Engineer: The target is bacterial translation initiation factor IF-3, possibly just one domain of it. Its site spans a helix, several strands and their loops, and the binder is a 65-residue helical miniprotein.

Target: MNTPKNKLHRKNEDIKVPFVVLITDTGEKKDKIPTREALEMAYDRGMDLVLVADTTTPPIAKIMDWGKYKYEQTKKEQQNRKAQKIAEIKEIRLRPKTGTHDLEVKMGKIKEFLAKGHKVKISMVFRGREAMYLDKGKENLKKLIADIANIAQPESYPSYQFKRLSVTLIPIKKN

Starting binder: GDEEEDELDEEAFELAGRLFEIMSEKGKIDPEFRRRLAREFRRERREFRRMMRRRRARRAARRRR

The predicted pose of the binder on its target:
Amino acid sequence: MNTPKNKLHRKNEDIKVPFVVLITDTGEKKDKIPTREALEMAYDRGMDLVLVADTTTPPIAKIMDWGKYKYEQTKKEQQNRKAQKIAEIKEIRLRPKTGTHDLEVKMGKIKEFLAKGHKVKISMVFRGREAMYLDKGKENLKKLIADIANIAQPESYPSYQFKRLSVTLIPIKKN
Amino acid sequence: GDEEEDELDEEAFELAGRLFEIMSEKGKIDPEFRRRLAREFRRERREFRRMMRRRRARRAARRRR
């Protein structure tokens, strides 16, 4: 079972900004009110004040039952995992800097996923700051593909978009 | 720079072709499937070349003021 997302929202007294845009538990929006007042409103309703956007000015806070929200997010993730048991695409990302040991670990995962009948998407980024490692990254990717060519075939021609080269592989064996 | 970005994109596209060649040579790919992938390669190549020509043309236009 995969762990939930590690994103931590600041809640209640951990919210240190003086003002927020408040979204109430009923969906009403209140522009720029004191954080203390927003916290009191959440408390009066038996709920939490949660900072949902901290990059805006003022930040956006929402009144919600945090425990219920986390429970629903966990259930949603479990449902998505169950729905994905059929032939899903497993993604393996490489970087030009990927070391030999890490490459071998990823190769093992690729082979395992293919043996289980999953499609595997392998990708590599072509960013300028990694250009000095590019020749090594290209050789590593070519070797990796050569090593699995007898157990997988491409689903389509490799794609290059947004500085990322990707190829999706499907198992050759009958499933 | 722009020229360095173009070179990275060219290298990535060349690598895509090399990966396809490797999979075609080492794998036992059904002939009809191989022909489909070859058609996709030709289409992707044309689209990539069109994108690069358009990008270079825009640069040249800026220089000609």
């Amino acid at each position: 079972m995969n762990t939930p997302k590690n994103k931590l929202h600041r809640k209640n007294e951990d919210i240190k900004v003086p003002f927020v845009v408040l979204i109430t538990d009923t969906g009403e929006k209140k522009d720029k009110i004191p954080t203390r007042e927003a916290l009191e409103m959440a408390y009066d309703r038996g709920m939490d004040l949660v900072l949902v956007a901290d990059t805006t000015t003022p930040p956006i806070a929402k009144i919600m039952d945090w425990g219920k929200y986390k429970y629903e997010q966990t259930k949603k993730e479990q449902q998505n995992r169950k729905a994905q048991k059929i032939a899903e695409i497993k993604e393996i990302r490489l970087r030009p800097k990927t070391g030999t040991h890490d490459l071998e670990v990823k190769m093992g995962k690729i082979k395992e996923f293919l043996a289980k009948g999953h499609k595997v998407k392998i990708s590599m980024v072509f960013r300028g700051r990694e250009a000095m490692y590019l020749d090594k990254g290209k050789e590593n990717l070519k070797k990796l593909i050569a090593d699995i060519a007898n157990i997988a075939q491409p689903e389509s021609y490799p794609s290059y978009q947004f500085k990322r080269l990707s190829v999706t592989l499907i198992p050759i064996k009958k499933n | 720079g722009d020229e360095e970005e173009d070179e990275l994109d060219e290298e990535a596209f060349e690598l895509a072709g090399r990966l396809f060649e490797i999979m075609s040579e080492k794998g036992k790919i059904d002939p009809e499937f191989r022909r489909r992938l070859a058609r996709e390669f030709r289409r992707e190549r044309r689209e990539f070349r069109r994108m690069m020509r358009r990008r270079r043309a825009r640069r040249a236009a800026r220089r000609r003021r």

Analyst: All structures and outcomes here are computed, not measured. The binder's first helix lies along target Lys138, Leu141, Lys142 and Ile145, and both its helices meet the target stretch from Pro154 to Tyr160.

Engineer: Taking the starting binder as the baseline, what do p.Leu15Asp and p.Glu40Thr do together?

Analyst: They are predicted to weaken binding greatly, leaving no reliable pose. Binder Leu15 nestles among target Phe126, Lys138, Lys142 and Leu165, while binder Glu40 hydrogen-bonds to the target's Tyr157 backbone. Burying a charge may be costly, but either replacement could be responsible.

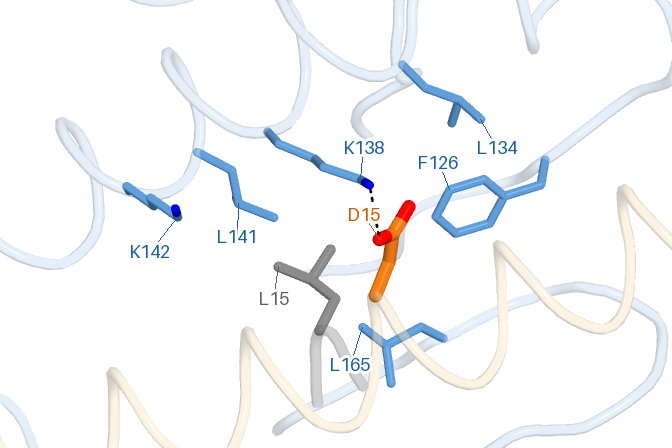
The p.Leu15Asp replacement near target Phe126, Lys138 and Leu165, with the old side chain gray, the new orange and target residues blue. Here and below, any dashes link polar atoms that lie close in one sampled model; the description keeps to bonds found in a majority of the models.

Engineer: What about p.Leu15Met with p.Phe20Arg?

Analyst: Predicted binding falls sharply, with no dependable placement. Methionine stays nonpolar, but arginine puts a charge where binder Phe20 meets target Tyr157, probably a poor substitute for ring contact.

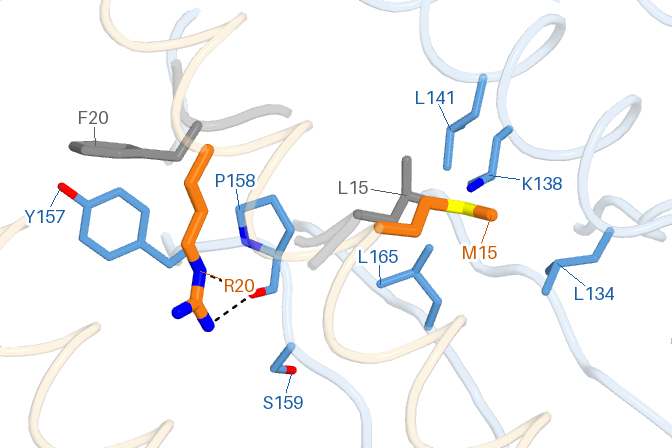
The p.Leu15Met and p.Phe20Arg replacements with target Leu141, Tyr157 and Leu165.

Engineer: And p.Leu15Ala with p.Lys26Glu?

Analyst: This candidate is predicted to bind far more weakly, and its pose is uncertain. Alanine probably underfills leucine's space, while glutamate reverses the charge of binder Lys26, which rests against target Ala146.

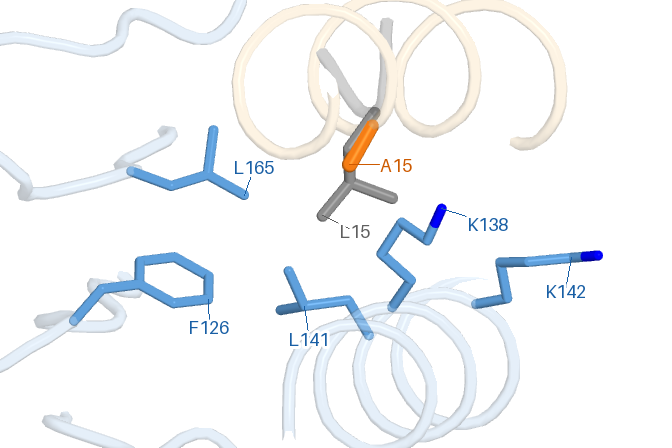
The p.Leu15Ala replacement beside target Phe126, Leu141 and Leu165.

Engineer: How does p.Ile29Ala fare alone?

Analyst: It is predicted to weaken binding. In the binder's loop, Ile29 covers target Pro154, whereas alanine only grazes target Gln153. Binder Leu15 also loses target Phe126, and gains elsewhere apparently fail to compensate.

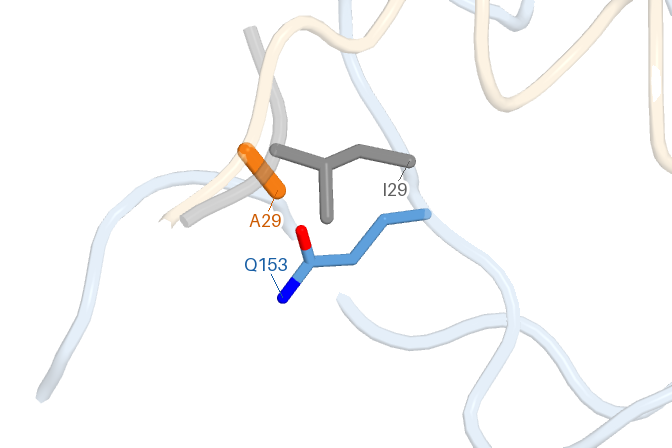
The p.Ile29Ala replacement near target Gln153, with the old binder overlaid on the new pose.

Engineer: Suppose p.Leu15Met comes with p.Glu40Arg.

Analyst: Weaker binding is predicted. Binder Met15 reaches target Leu141 but gives up Phe126. Binder Arg40 loses the hydrogen bond to target Tyr157 and just brushes Ser156. Either loss could matter.

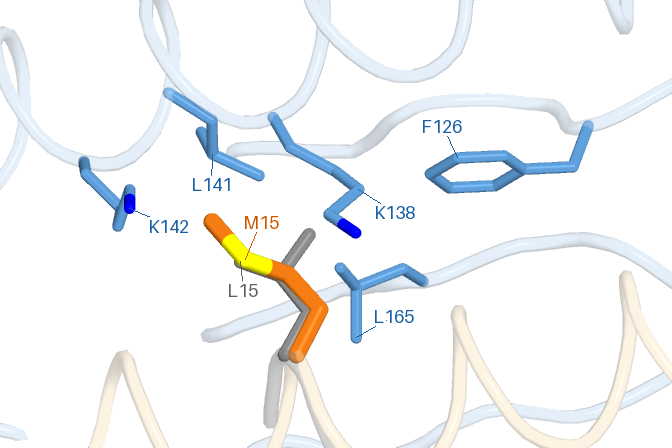
The p.Leu15Met replacement among target Phe126, Leu141 and Lys142.

Engineer: What happens with p.Ala16Thr?

Analyst: It is predicted to strengthen binding and becomes the baseline. On the first helix, Ala16 touches target Tyr157 and Pro158; threonine keeps Pro158 and trades Tyr157 for Ser159 and Leu165. Its modest extra bulk seems to fill a small gap. Binder Glu5 and Asp9 also settle against target Lys163, though binder Leu15 leaves target Phe126.

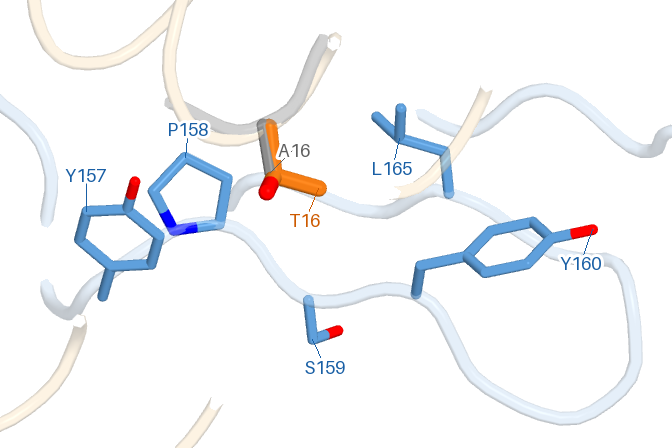
The p.Ala16Thr replacement beside target Pro158, Ser159 and Leu165.

Engineer: With Thr16 in place, what does p.Glu40Gln do?

Analyst: Predicted binding is essentially unchanged, so the baseline keeps Glu40. Glutamine preserves the hydrogen bond to the target's Tyr157 backbone and also leans on that residue, suggesting that negative charge is dispensable here.

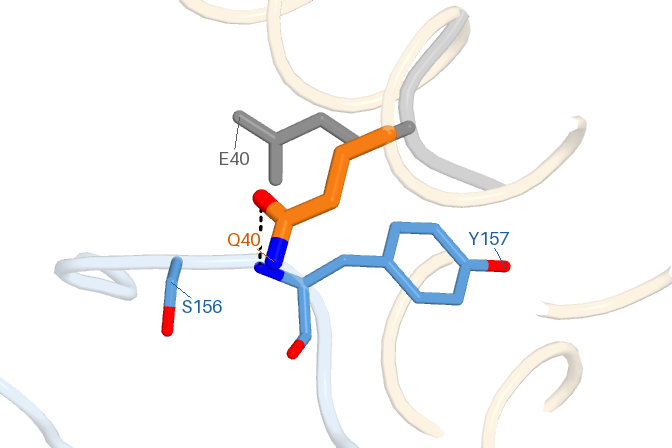
The p.Glu40Gln replacement with target Ser156 and Tyr157.

Engineer: How about p.Asp9Tyr and p.Leu19Gln?

Analyst: The pair is predicted to weaken binding severely, and no convincing pose emerges. Binder Asp9 hydrogen-bonds to target Tyr160 and forms a salt bridge with Lys163, which tyrosine cannot make. Glutamine brings a polar amide where binder Leu19 meets target Leu141, Ile145 and Leu165. Both changes plausibly hurt.

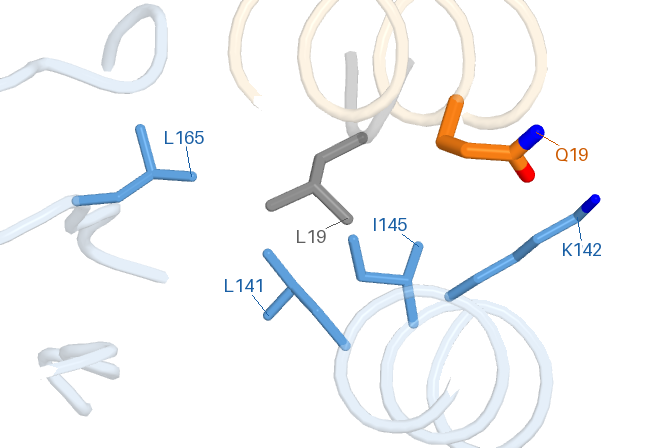
The p.Leu19Gln replacement among target Leu141, Ile145 and Leu165.

Engineer: What comes of p.Phe20Ile with p.Met23Phe?

Analyst: Binding is predicted to strengthen, and both join the baseline. Binder Ile20 adds target Pro154 and Pro158 to the old Tyr157 contact. Binder Phe23 keeps methionine's contacts with target Ile145 and Pro154, and reaches Ala149, Gln153 and Leu169 instead of Val167. Broader nonpolar coverage probably helps, though neither replacement can claim the credit alone.

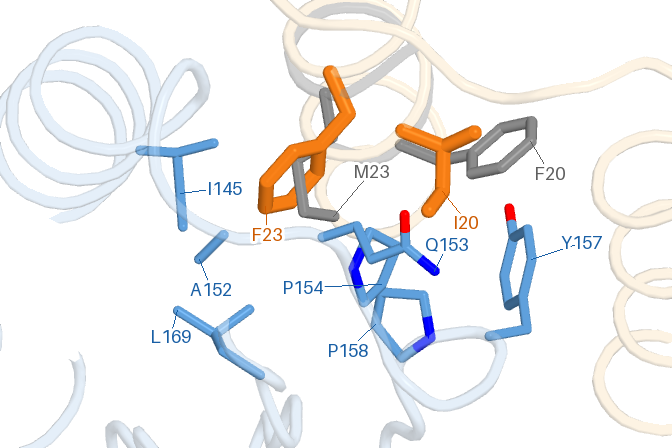
The p.Met23Phe and p.Phe20Ile replacements with target Ile145, Pro154, Tyr157 and Leu169.

Engineer: On that baseline, what about p.Glu5Val and p.Glu40Pro?

Analyst: A steep drop in binding is predicted, without a trustworthy pose. Valine cannot keep binder Glu5's salt bridge to target Lys163. Proline cannot make Glu40's side-chain hydrogen bond and may distort the binder's second helix.

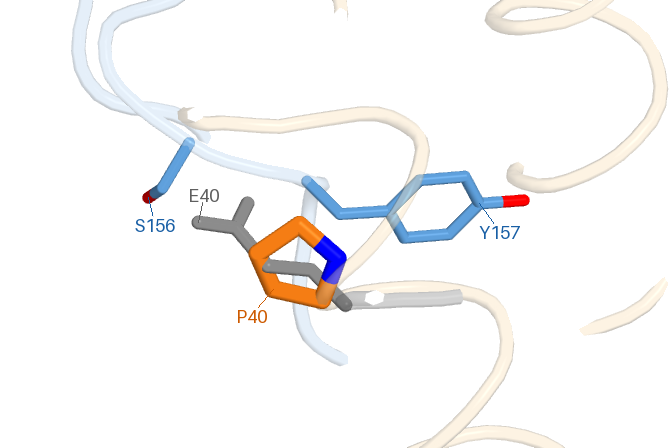
The p.Glu40Pro replacement near target Ser156 and Tyr157, with the variant overlaid on the earlier pose.

Engineer: And p.Ile22Leu with p.Glu44Gln?

Analyst: They are predicted to weaken binding greatly. Binder Leu22 keeps target Lys142 and Ile145 but loses Ala146, while binder Gln44 keeps target Tyr157 but loses Ser159. Binder Arg36 also drops its hydrogen bond to the target's Glu155 backbone. These modest shifts do not fully explain so large an effect.

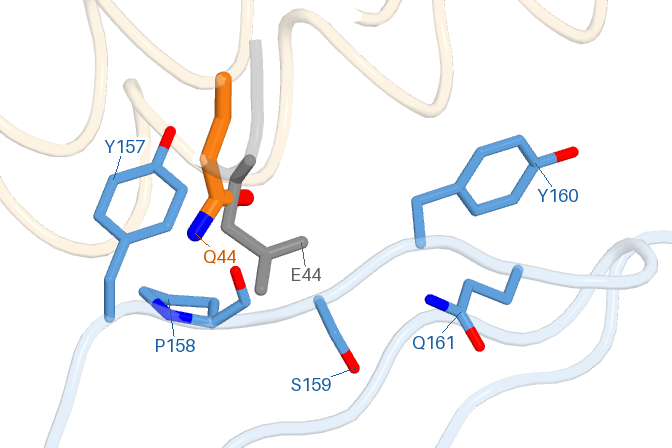
The p.Glu44Gln replacement beside target Tyr157 and Ser159.

Engineer: Where do p.Phe23Lys and p.Glu44Arg lead?

Analyst: To much weaker predicted binding and an unresolved pose. Lysine would carry a charge into the mostly nonpolar target pocket that holds binder Phe23, and arginine reverses the charge beside target Tyr157. The individual costs are unknown.

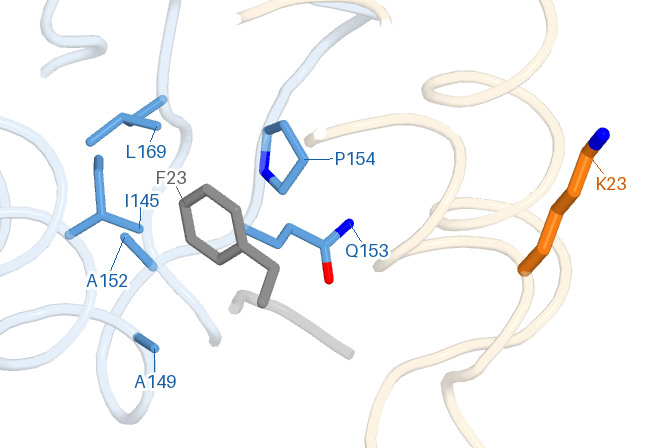
The p.Phe23Lys replacement near target Ile145, Pro154 and Leu169, with the variant overlaid on the earlier pose.

Engineer: What of p.Leu8Asn with p.Leu19Trp?

Analyst: This candidate is predicted to weaken binding substantially. Binder Asn8 keeps target Ala131, adds Leu134 and hydrogen-bonds to the Gly128 backbone. Binder Trp19 extends beyond target Leu141 and Ile145 to Ile122, Pro158 and Val167. Yet binder Leu15 loses target Lys142 and binder Ile22 loses target Ala146, so the large ring may displace its neighbors.

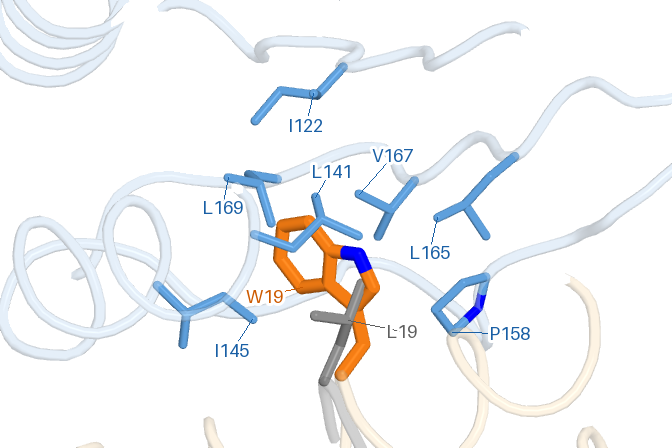
The p.Leu19Trp replacement among target Ile122, Leu141, Ile145 and Val167.

Engineer: And p.Leu19Ala with p.Phe48Asp?

Analyst: Binding is expected to weaken drastically, with no credible pose. Alanine probably leaves a cavity beside target Leu141 and Ile145, and aspartate removes the ring that binder Phe48 sets against target Tyr160.

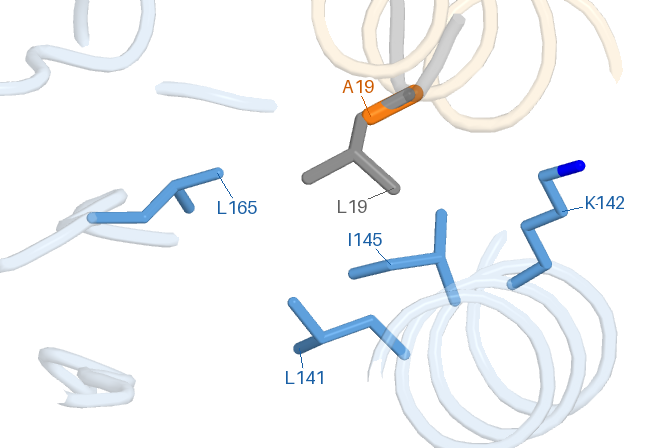
The p.Leu19Ala replacement near target Leu141 and Ile145, with the variant overlaid on the earlier pose.

Engineer: Does p.Arg55Met change anything?

Analyst: Predicted binding stays about level, and the baseline stands. On the second helix, Arg55 sits near the likewise positive target Lys163. Methionine removes that pairing but finds no lasting contact, and binder Glu47 loses a hydrogen bond to target Gln161.

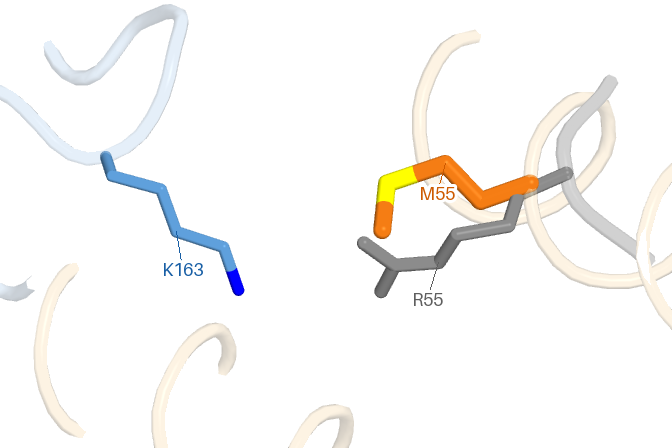
The p.Arg55Met replacement with target Lys163.

Engineer: How do p.Arg18Glu and p.Phe41Gly fare?

Analyst: Together they are predicted to strengthen binding, and both enter the baseline. Binder Arg18 faces a like charge on target Lys142, whereas glutamate forms salt bridges with both Lys138 and Lys142, though binder Glu11 loses its bridge to Lys138. Binder Gly41 gives up nearly all of phenylalanine's contact with target Tyr157. The charge reversal is the likelier benefit, but no candidate isolates it.

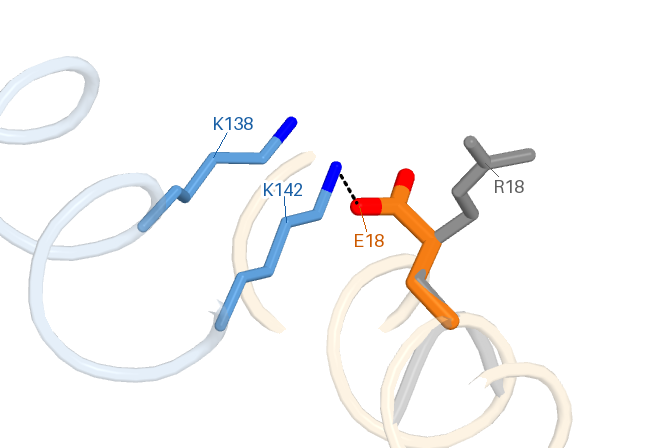
The p.Arg18Glu replacement beside target Lys138 and Lys142.

Engineer: From there, what about p.Glu5Trp with p.Leu15Tyr?

Analyst: The prediction is far weaker binding. Binder Trp5 loses the salt bridge and scarcely reaches target Lys163. Binder Tyr15 adds target Leu141 and hydrogen-bonds to the Lys138 and Lys142 backbones, but binder Glu18 parts from target Lys142, and binder Ala12 from target Phe126. The lost charge pairs may outweigh the additions.

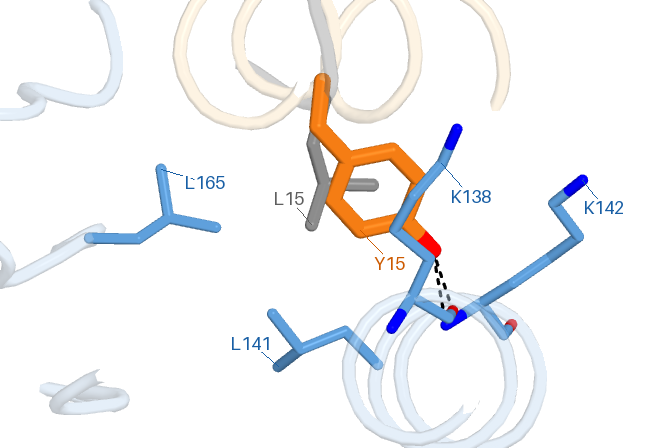
The p.Leu15Tyr replacement near target Lys138 and Lys142, with the old binder overlaid on the new pose.

Engineer: And p.Thr16Ile?

Analyst: It is predicted to weaken binding sharply. Isoleucine keeps target Pro158 and Leu165 and adds Tyr157. However, binder Gly17 loses its backbone hydrogen bond to Tyr157, Phe13 leaves target Tyr160, and Glu11 takes over Glu18's bridge to target Lys138. The space seems to fit threonine better than alanine, but to be too tight for isoleucine.

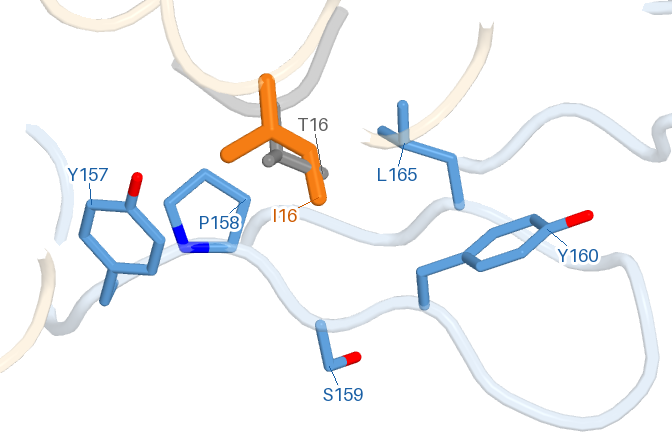
The p.Thr16Ile replacement with target Tyr157, Pro158 and Leu165.

Engineer: Which design is best overall?

Analyst: The one carrying p.Ala16Thr, p.Arg18Glu, p.Phe20Ile, p.Met23Phe and p.Phe41Gly. It is predicted to bind far more strongly than the starting binder, with a confidently modelled interface.

Final binder: GDEEEDELDEEAFELTGELIEIFSEKGKIDPEFRRRLAREGRRERREFRRMMRRRRARRAARRRR

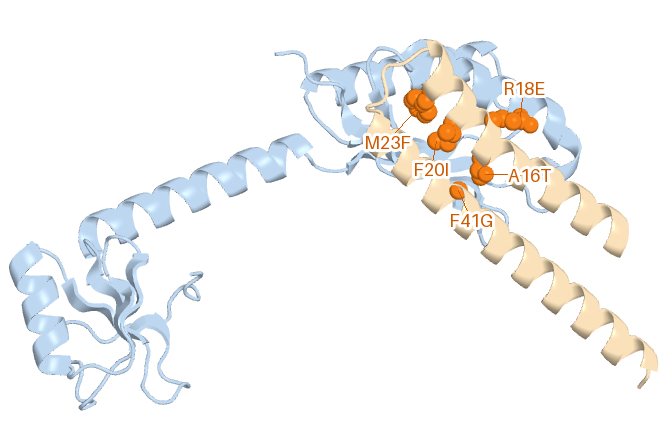
The final complex, with the target pale blue, the binder pale orange and side chains that differ from the start as orange spheres.

Engineer: So what does this target want from a binder?

Analyst: The predictions favor a well-fitted nonpolar face on the binder's first helix: Leu15, Leu19 and Ile22 along the target helix, Ile20 against the target's prolines, and Phe23 in the pocket by target Ile145 and Leu169. Binder position 16 suits a small branched side chain like threonine, and the loop does better with Ile29 than alanine.

Around that core, they favor acidic binder residues facing target lysines: Glu18 toward Lys138 and Lys142, and Glu5 and Asp9 toward Lys163. Binder Gly17 and either glutamate or glutamine at position 40 supply hydrogen bonds to target Tyr157.

They disfavor charging, shrinking or overfilling the core, and proline in the second helix, although most of that evidence comes from paired replacements. Extra contacts at one position appear to be a poor trade when they dislodge those nearby.